Shaping a nanobody against ribosomal protein uL29

The target is large ribosomal subunit protein uL29 from the FCB group of bacteria: MKPQEIRDLSVEEIAQRIEEDERELSRLAFQQAIAGLENPLILRTIRREVARLKTILNEKETEATEASASA

The starting binder is a nanobody: QVQLVESGGGLVQPGGSLRLSCAASGIIFKYYFAGWYRQAPGKQRELVARSGILGSTKYADSVKGRFTISRDNDKSTVYLQMNSLKPEDTAVYYCNILGVGGRTPDYYESWGQGTQVTVSS

Co-folded model of the target and the binder:
């Protein structure tokens, strides 16, 4: 996903995508250890997506904690 | 219906330690930012510590190195370990959760009832 598309997601949606991608990374890492992968570049592609999701989630966290300051 | 149940406050001598707990129900806790605020008499409520969904933490300068926030998503609980307590840490400590929506972000915030922490000889 492009960063602009990720920024339109809620924190819950971003976190769910991270969980899904990390679960897929674990599955593919196990498959690679047993039998190899048809597309060895897939791991890097998913890792890059996770990094992008985490970066934007952290940006939203910072903005929200600053906006949620209580009187 | 969100409910936040705080525990672990009390009276302690300077230099002592306390561990606060806040158990959340009625939400999927792992998708919420969680934290602790405190309010001393005659003062405004201030952030003490906040735990992000990905494990990031933020602390007030006055508590860095002494307090540690942690969370256990399986138990829907956020903790505050308070070490080397000082009289100036005396306050009501409030648990807080914060949710963030999408494009025009809606913020959902909920607070516990508070737990008194008193540091006195």
């Amino acid at each position: 996903m492009k960063p602009q598309e990720i920024r339109d997601l809620s924190v819950e949606e971003i976190a769910q995508r991270i969980e899904e991608d990390e679960r897929e990374l674990s599955r593919l890492a196990f498959q690679q250890a047993i039998a190899g992968l048809e597309n060895p570049l897939i791991l890097r592609t998913i890792r890059r997506e996770v990094a992008r999701l985490k970066t934007i989630l952290n940006e939203k966290e910072t903005e929200a904690t600053e906006a949620s300051a209580s009187a | 219906q969100v409910q936040l149940v705080e525990s672990g406050g009390g009276l302690v001598q300077p230099g002592g330690s306390l561990r606060l707990s806040c158990a959340a129900s009625g939400i999927i806790f792992k998708y919420y930012f969680a934290g602790w605020y405190r309010q001393a008499p005659g003062k405004q409520r201030e952030l003490v510590a906040r735990s992000g969904i990905l494990g990031s933490t933020k602390y007030a300068d006055s508590v860095k190195g002494r307090f540690t926030i942690s969370r256990d998503n399986d138990k829907s609980t956020v903790y505050l370990q308070m070490n080397s307590l000082k009289p100036e840490d005396t306050a009501v400590y409030y648990c807080n959760i914060l949710g963030v929506g999408g494009r025009t972000p809606d913020y959902y915030e909920s607070w516990g009832q508070g737990t008194q922490v008193t540091v006195s000889s």

Residues are numbered sequentially along each chain, with no special antibody scheme. The site is mostly helical and spans two stretches of the target, Gln4 to Glu19 and Lys54 to Ser68, with a short loop at Leu9 and Ser10. It mixes charged residues such as Asp8, Glu19 and Glu61 with nonpolar ones such as Val11, Leu57 and Ala64. All three binding loops of the nanobody, CDR1, CDR2 and CDR3, reach it.

Every structure here, like every rise or fall in binding, is a computational estimate rather than a measurement. Each mutant is made from the incumbent, the best design up to that point, and compared with it.

With Y31F and G102A, the binder is predicted to hold the target less avidly. In CDR1, Tyr31 lies against the target's Glu12, Ala15, Gln16 and Glu19, hydrogen bonding to the last, and phenylalanine lacks the hydroxyl for such a bond. Gly102 in CDR3 only grazes the target, but alanine restricts backbone shape. The mutant cannot be placed reliably, so the cause stays open.

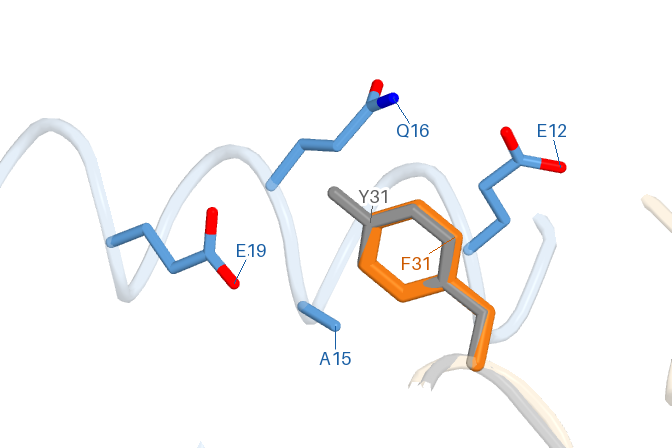
Y31F beside the target's Glu12, Ala15, Gln16 and Glu19, with the old side chain gray, the new one orange and target residues blue. Here and below, any dashes link polar atoms that lie close in one sampled model; the text follows the consensus of the predictions, so the two can differ.

For L54Y and T104V, predicted binding goes up. In CDR2, Tyr54 keeps leucine's contacts with the target's Lys54 and Leu57 and also reaches Ile18. In CDR3, Val104 settles against the target's Glu63, where threonine had no lasting contact. Both plausibly bury more nonpolar surface.

The rest of the binder adjusts too. Arg50 gains a salt bridge to Glu61, Val100 meets Lys60, and Arg103 hydrogen bonds to the Gln4 backbone. Meanwhile Tyr31 and Ser56 lose their hydrogen bonds to Glu19 and Glu61, and Ile53 slips from Val11. This mutant becomes the incumbent.

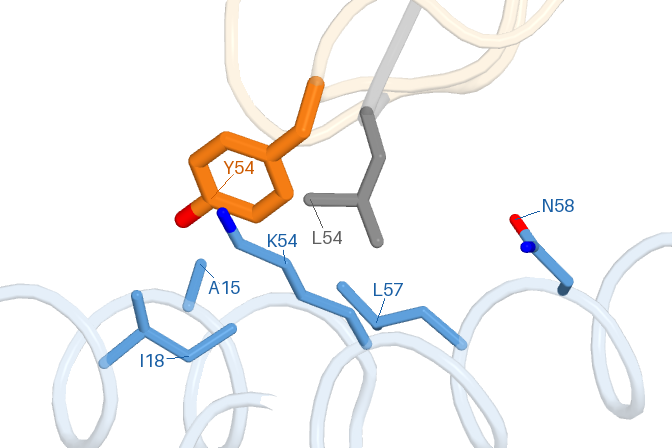
L54Y among the target's Ala15, Ile18, Lys54, Leu57 and Asn58.

After R103D and V104T, the binder is expected to lose affinity relative to the incumbent. Arg103 in CDR3 hydrogen bonds to the target's Gln4, leans on Arg7 and forms a salt bridge with Asp8. Aspartate keeps only contact and a backbone hydrogen bond with Asp8, setting like charges together. Thr104 gives up Glu63, while the binder's Gly102 loses a backbone hydrogen bond to Lys60 and its Tyr107 leaves Ser68. CDR3 appears to loosen as a whole.

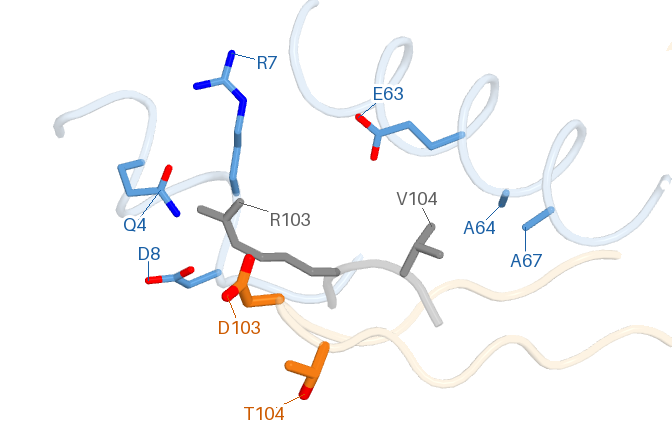
R103D and V104T with the target's Gln4, Arg7, Asp8 and Glu63.

With S51D and R103S, modelled binding is weaker. Serine at 103 is too short to replace arginine and merely brushes the target's Arg7 and Asp8, which suggests that avoiding a negative charge is not enough. In CDR2, Asp51 loses serine's faint contact with the target's Glu61, another acid. A new contact between the binder's Tyr54 and Ala15 does not compensate.

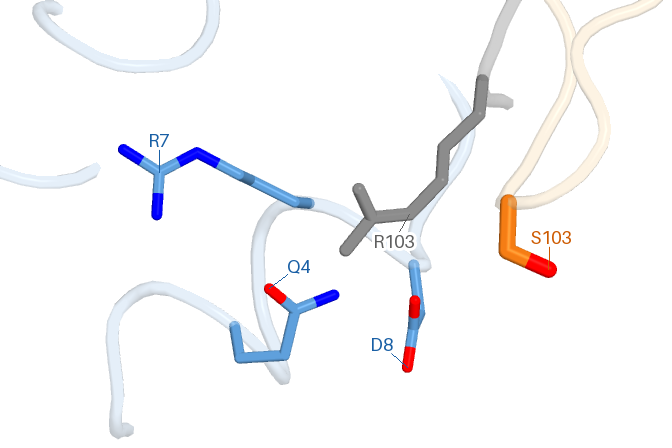
R103S facing the target's Gln4, Arg7 and Asp8.

For Y54F and K58N, computed binding goes down. The binder's Phe54 retains the target's Ile18, Lys54 and Leu57 and adds Ala15 and Glu19. The binder's Lys58, also in CDR2, was only just within reach of the target's Thr62, and asparagine makes no stable contact. These contacts do not explain the decline: touching more residues need not mean a better design.

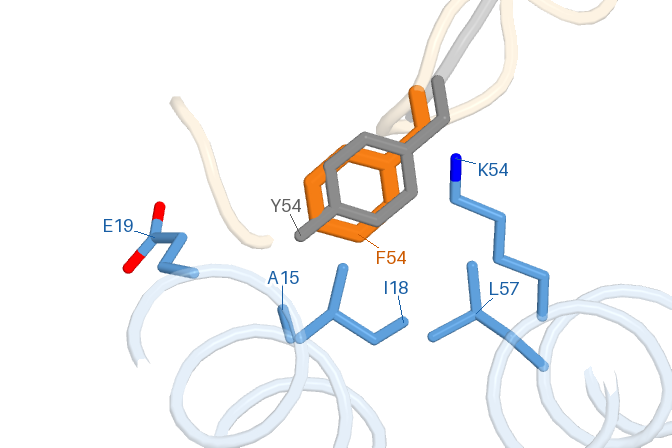
Y54F among the target's Ala15, Ile18, Glu19, Lys54 and Leu57.

After G52L and L98F, the predicted loss in affinity is large. Gly52 in CDR2 sits at the edge of the target's Glu61, and Leu98 in CDR3 rests on Ala64. Both changes add bulk close to the same target helix. Crowding is a reasonable guess, but no trustworthy complex emerges to confirm it.

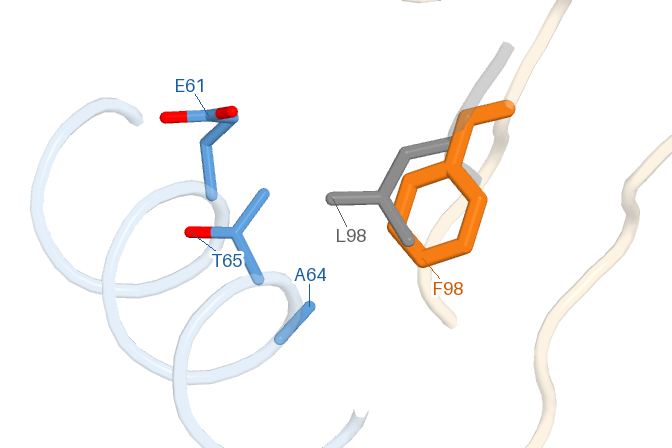
L98F near the target's Glu61, Ala64 and Thr65.

With S56Y and Y107R, the binder is expected to bind less tightly. Tyr56 in CDR2 makes fuller contact with the target's Asn58 than serine did. In CDR3, Arg107 keeps Ala64 and Ser68 but loses Ala67, and a flat ring may cover these small residues better than a flexible, charged chain. The binder's Arg50 also leaves Thr65, and its Arg103 loses Arg7 and the bond to the Gln4 backbone.

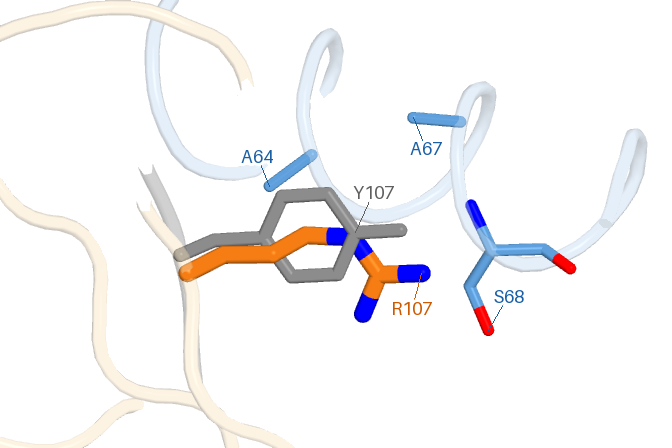
Y107R over the target's Ala64, Ala67 and Ser68.

For Y54L and G102A, predicted binding falls sharply. The binder's Leu54 no longer reaches the target's Ile18, and Ala102 lacks glycine's backbone hydrogen bond to Lys60. The links from Arg50 to Glu61, Val100 to Lys60 and Arg103 to the Gln4 backbone all go, while Ser56 bonds to Glu61 again. The interface thus drifts back toward its starting arrangement even with Val104 present, hinting that Tyr54 helps set the newer one, though Ala102 may also disturb it.

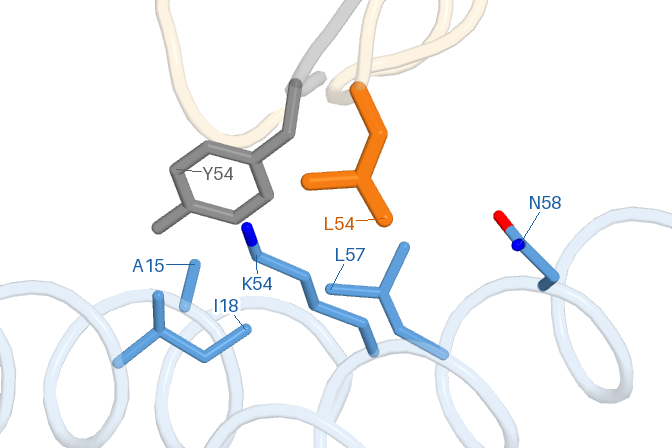
Y54L among the target's Ala15, Ile18, Lys54, Leu57 and Asn58.

After G102E and R103Q, computed affinity is far below the incumbent's. Glutamine cannot form arginine's salt bridge with the target's Asp8. Glutamate puts a charged side chain where the binder's glycine brought its backbone up to Lys60. Either could unsettle CDR3, and the mutant's position on the target is too uncertain to say more.

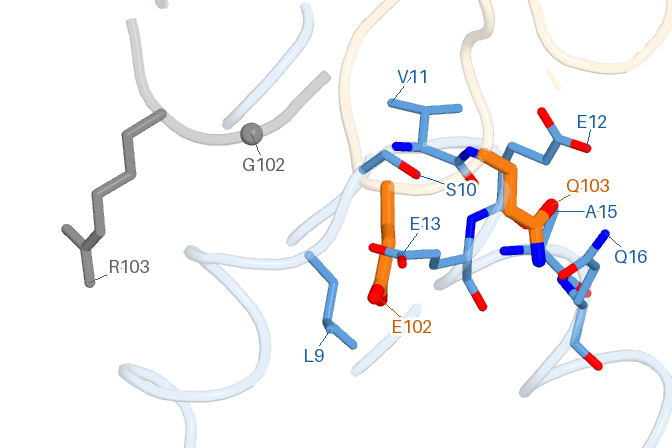
G102E and R103Q laid onto the incumbent's pose, near the target's Leu9, Ser10, Val11 and Glu12.

With F33E and R103D, the binder is predicted to bind much more weakly, and no dependable placement is found. Phe33 in CDR1 covers the target's Val11, Leu57 and Glu61. Glutamate would put a charge against two hydrophobic residues and an acid, while Asp103 again gives up the salt bridge to Asp8. Both changes probably suit these surfaces poorly.

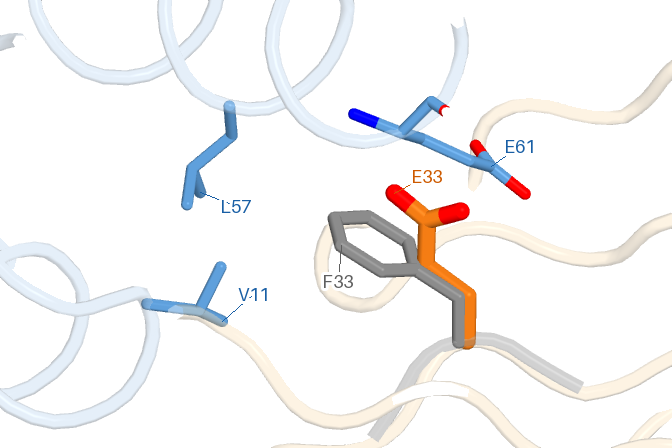
F33E laid onto the incumbent's pose, beside the target's Val11, Leu57 and Glu61.

For S51N and I53L, modelled binding improves. In CDR2, Ile53 only skims the target's Val11, whereas Leu53 sits firmly against it. The two side chains are the same size, but leucine branches farther from the backbone, which may let it fit this hydrophobic spot better. Asn51 stays as marginal to Glu61 as serine was. The contacts point to leucine without isolating it, and both changes pass into the new incumbent.

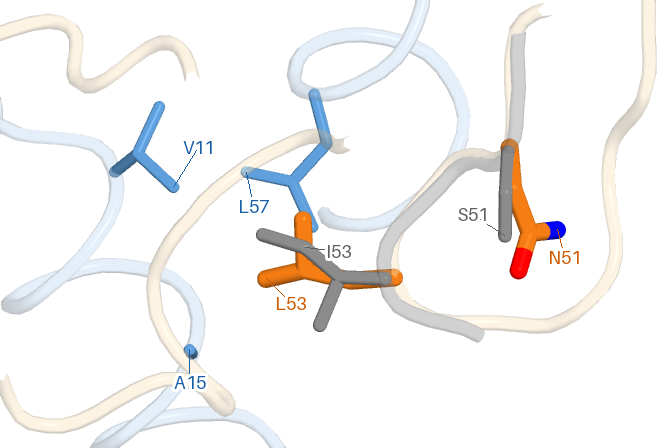
I53L and S51N with the target's Val11, Ala15 and Leu57.

After N51R and G101F, the binder is expected to gain affinity over the incumbent. Arg51 hardly meets the target's Glu61, and Phe101 in CDR3 hardly meets Ser10, so direct contacts do not account for the gain. Elsewhere, the binder's Tyr107 adds a hydrogen bond to the Ser68 backbone and its Tyr31 leaves Gln16. Longer-range attraction to the acidic surface or a steadier loop might contribute. Both changes are carried forward.

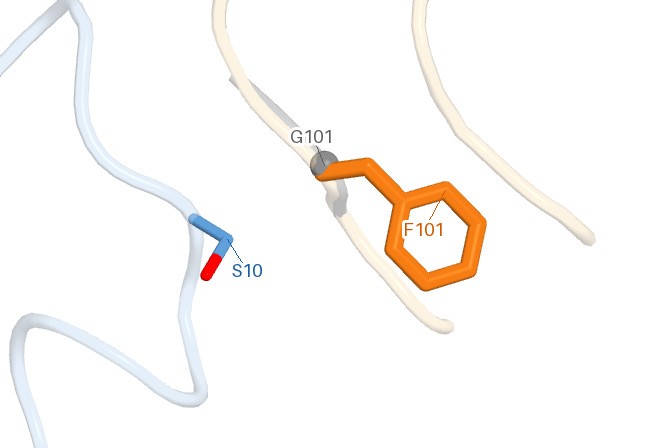
G101F next to the target's Ser10.

With L98Q and Y107S, predicted binding is far weaker. The binder's Leu98 and Tyr107 both cover the target's Ala64, and the tyrosine extends over Ala67 and Ser68, bonding to the latter's backbone. Polar glutamine and short serine would probably leave this patch poorly covered, although the model offers no reliable complex to inspect.

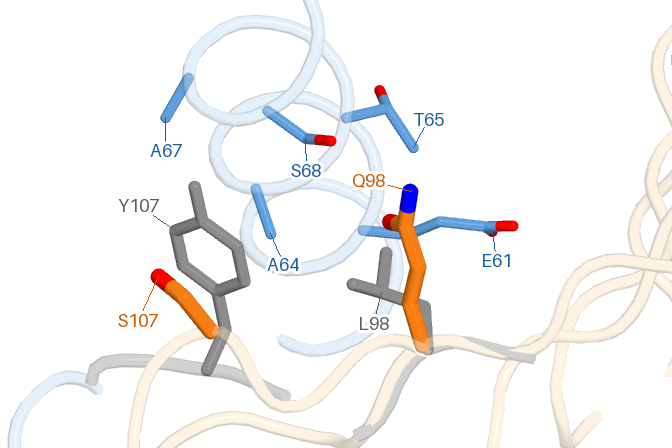
L98Q and Y107S laid onto the incumbent's pose, near the target's Ala64, Thr65, Ala67 and Ser68.

For R50L and Y107A, computed binding drops steeply, and the binder's placement is again unresolved. Arg50 in CDR2 lies along the target's Glu61 and Thr65 and pairs with the glutamate's charge, which leucine cannot do. Alanine at 107 removes the ring that spans Ala64, Ala67 and Ser68. The pair likely weakens two holds on one helix.

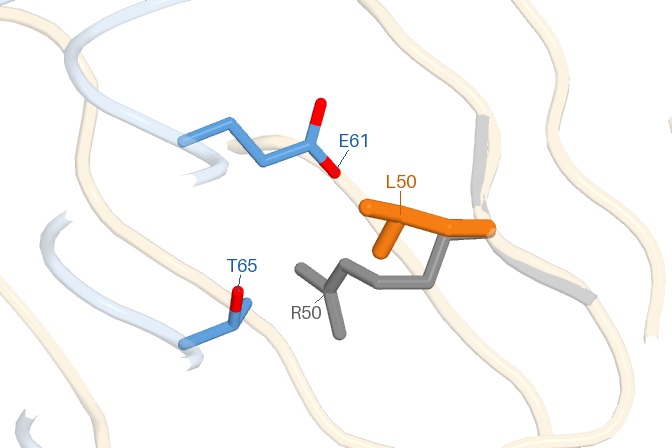
R50L laid onto the incumbent's pose, beside the target's Glu61 and Thr65.

After L53I and Y54L, the expected loss in affinity is large. Both CDR2 positions return to their starting residues: Ile53 pulls back from the target's Val11, and Leu54 loses Ile18. The binder's Arg50 also leaves Thr65, and its Ser56 loses a hydrogen bond to Asn58. Since the other adopted changes remain, this is good evidence that Leu53 and Tyr54 matter as a pair.

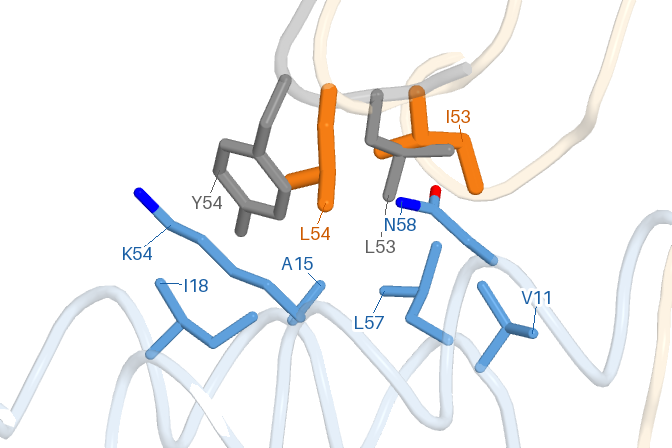
L53I and Y54L with the target's Val11, Ile18, Lys54, Leu57 and Asn58.

With V100I and G102S, the binder is predicted to bind far less avidly. Val100 in CDR3 touches the target's Val11 and Lys60 and shares a backbone hydrogen bond with Val11, while Gly102 bonds to Lys60. Backbone bonds demand close approach, so even modest added bulk may interfere. That remains an inference, because the mutant yields no credible bound structure.

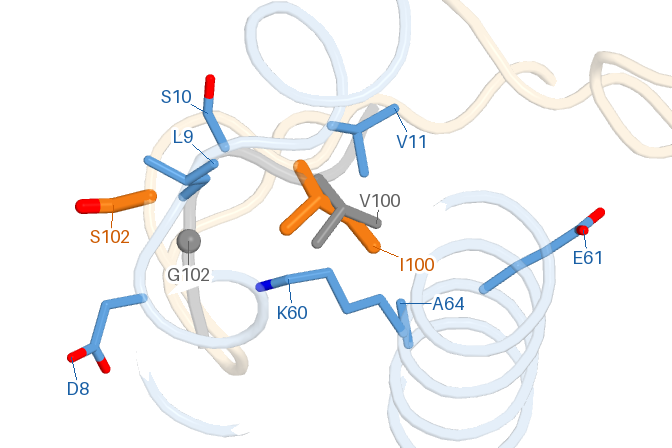
V100I and G102S laid onto the incumbent's pose, near the target's Ser10, Val11 and Lys60.

For Y54F and R103D, modelled binding goes down a long way. The binder's Phe54 keeps the target's Ile18, Lys54 and Leu57 and adds Ala15. Asp103, however, loses the hydrogen bonds to Gln4 and the salt bridge to Asp8, and is left only glancing off Arg7, Asp8 and Lys60. The visible damage is at 103, though phenylalanine at 54 has also appeared in a poorer mutant before.

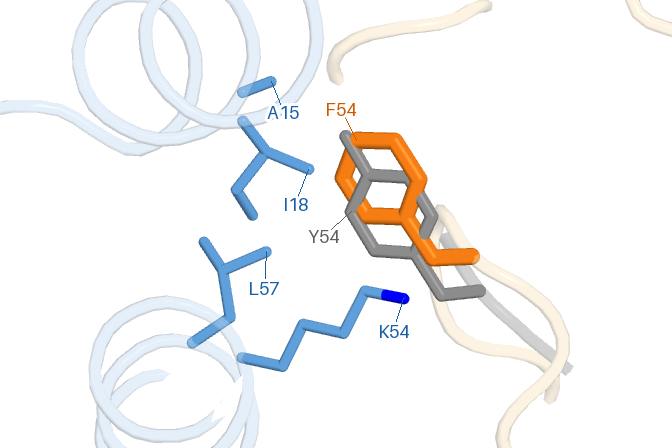
Y54F among the target's Ala15, Ile18, Lys54 and Leu57.

The best design overall is the incumbent formed by N51R and G101F. Relative to the start it carries S51R, I53L, L54Y, G101F and T104V, and it is predicted to bind far better, with a confidently modelled interface.

Its sequence is: QVQLVESGGGLVQPGGSLRLSCAASGIIFKYYFAGWYRQAPGKQRELVARRGLYGSTKYADSVKGRFTISRDNDKSTVYLQMNSLKPEDTAVYYCNILGVFGRVPDYYESWGQGTQVTVSS

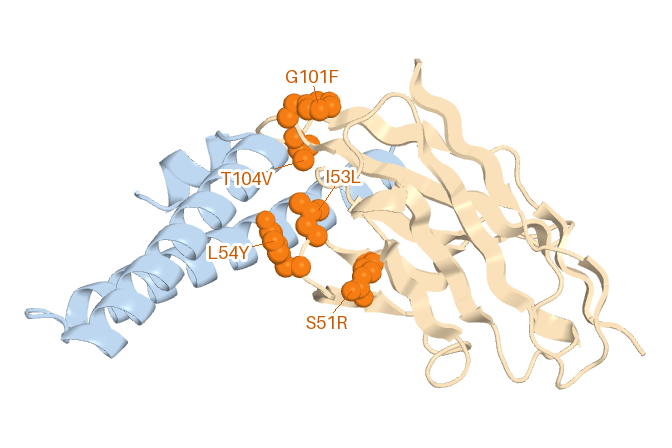
The whole final complex, with the target pale blue, the binder pale orange and the side chains that differ from the start as orange spheres.

The predictions favor a binder that covers this target's nonpolar patches and meets its acids with positive charge. Because changes came in pairs, the case for any single residue is indirect. The hydrophobic center calls for leucine at 53 against the target's Val11, tyrosine at 54 against Ile18, Lys54 and Leu57, and Phe33 across Val11, Leu57 and Glu61. Along the target's later helix, the binder's Leu98 covers Ala64, Val104 meets Glu63, and the ring of Tyr107 spans Ala64, Ala67 and Ser68.

Around these, the favored design uses Arg103 for the target's Asp8 and Gln4, Arg50 for Glu61, and Lys30, never varied, for Glu19. It keeps Val100 and Gly102, whose backbones bond to the target. Arg51 and Phe101 come with a predicted gain but have no clear contact role.

The predictions count against acidic residues facing Asp8 or Glu61, against giving up the arginines at 50 and 103, and against small or charged substitutes for Tyr107. They also discourage added bulk at 52, 98 and 100, and any of the side chains tried in place of Gly102.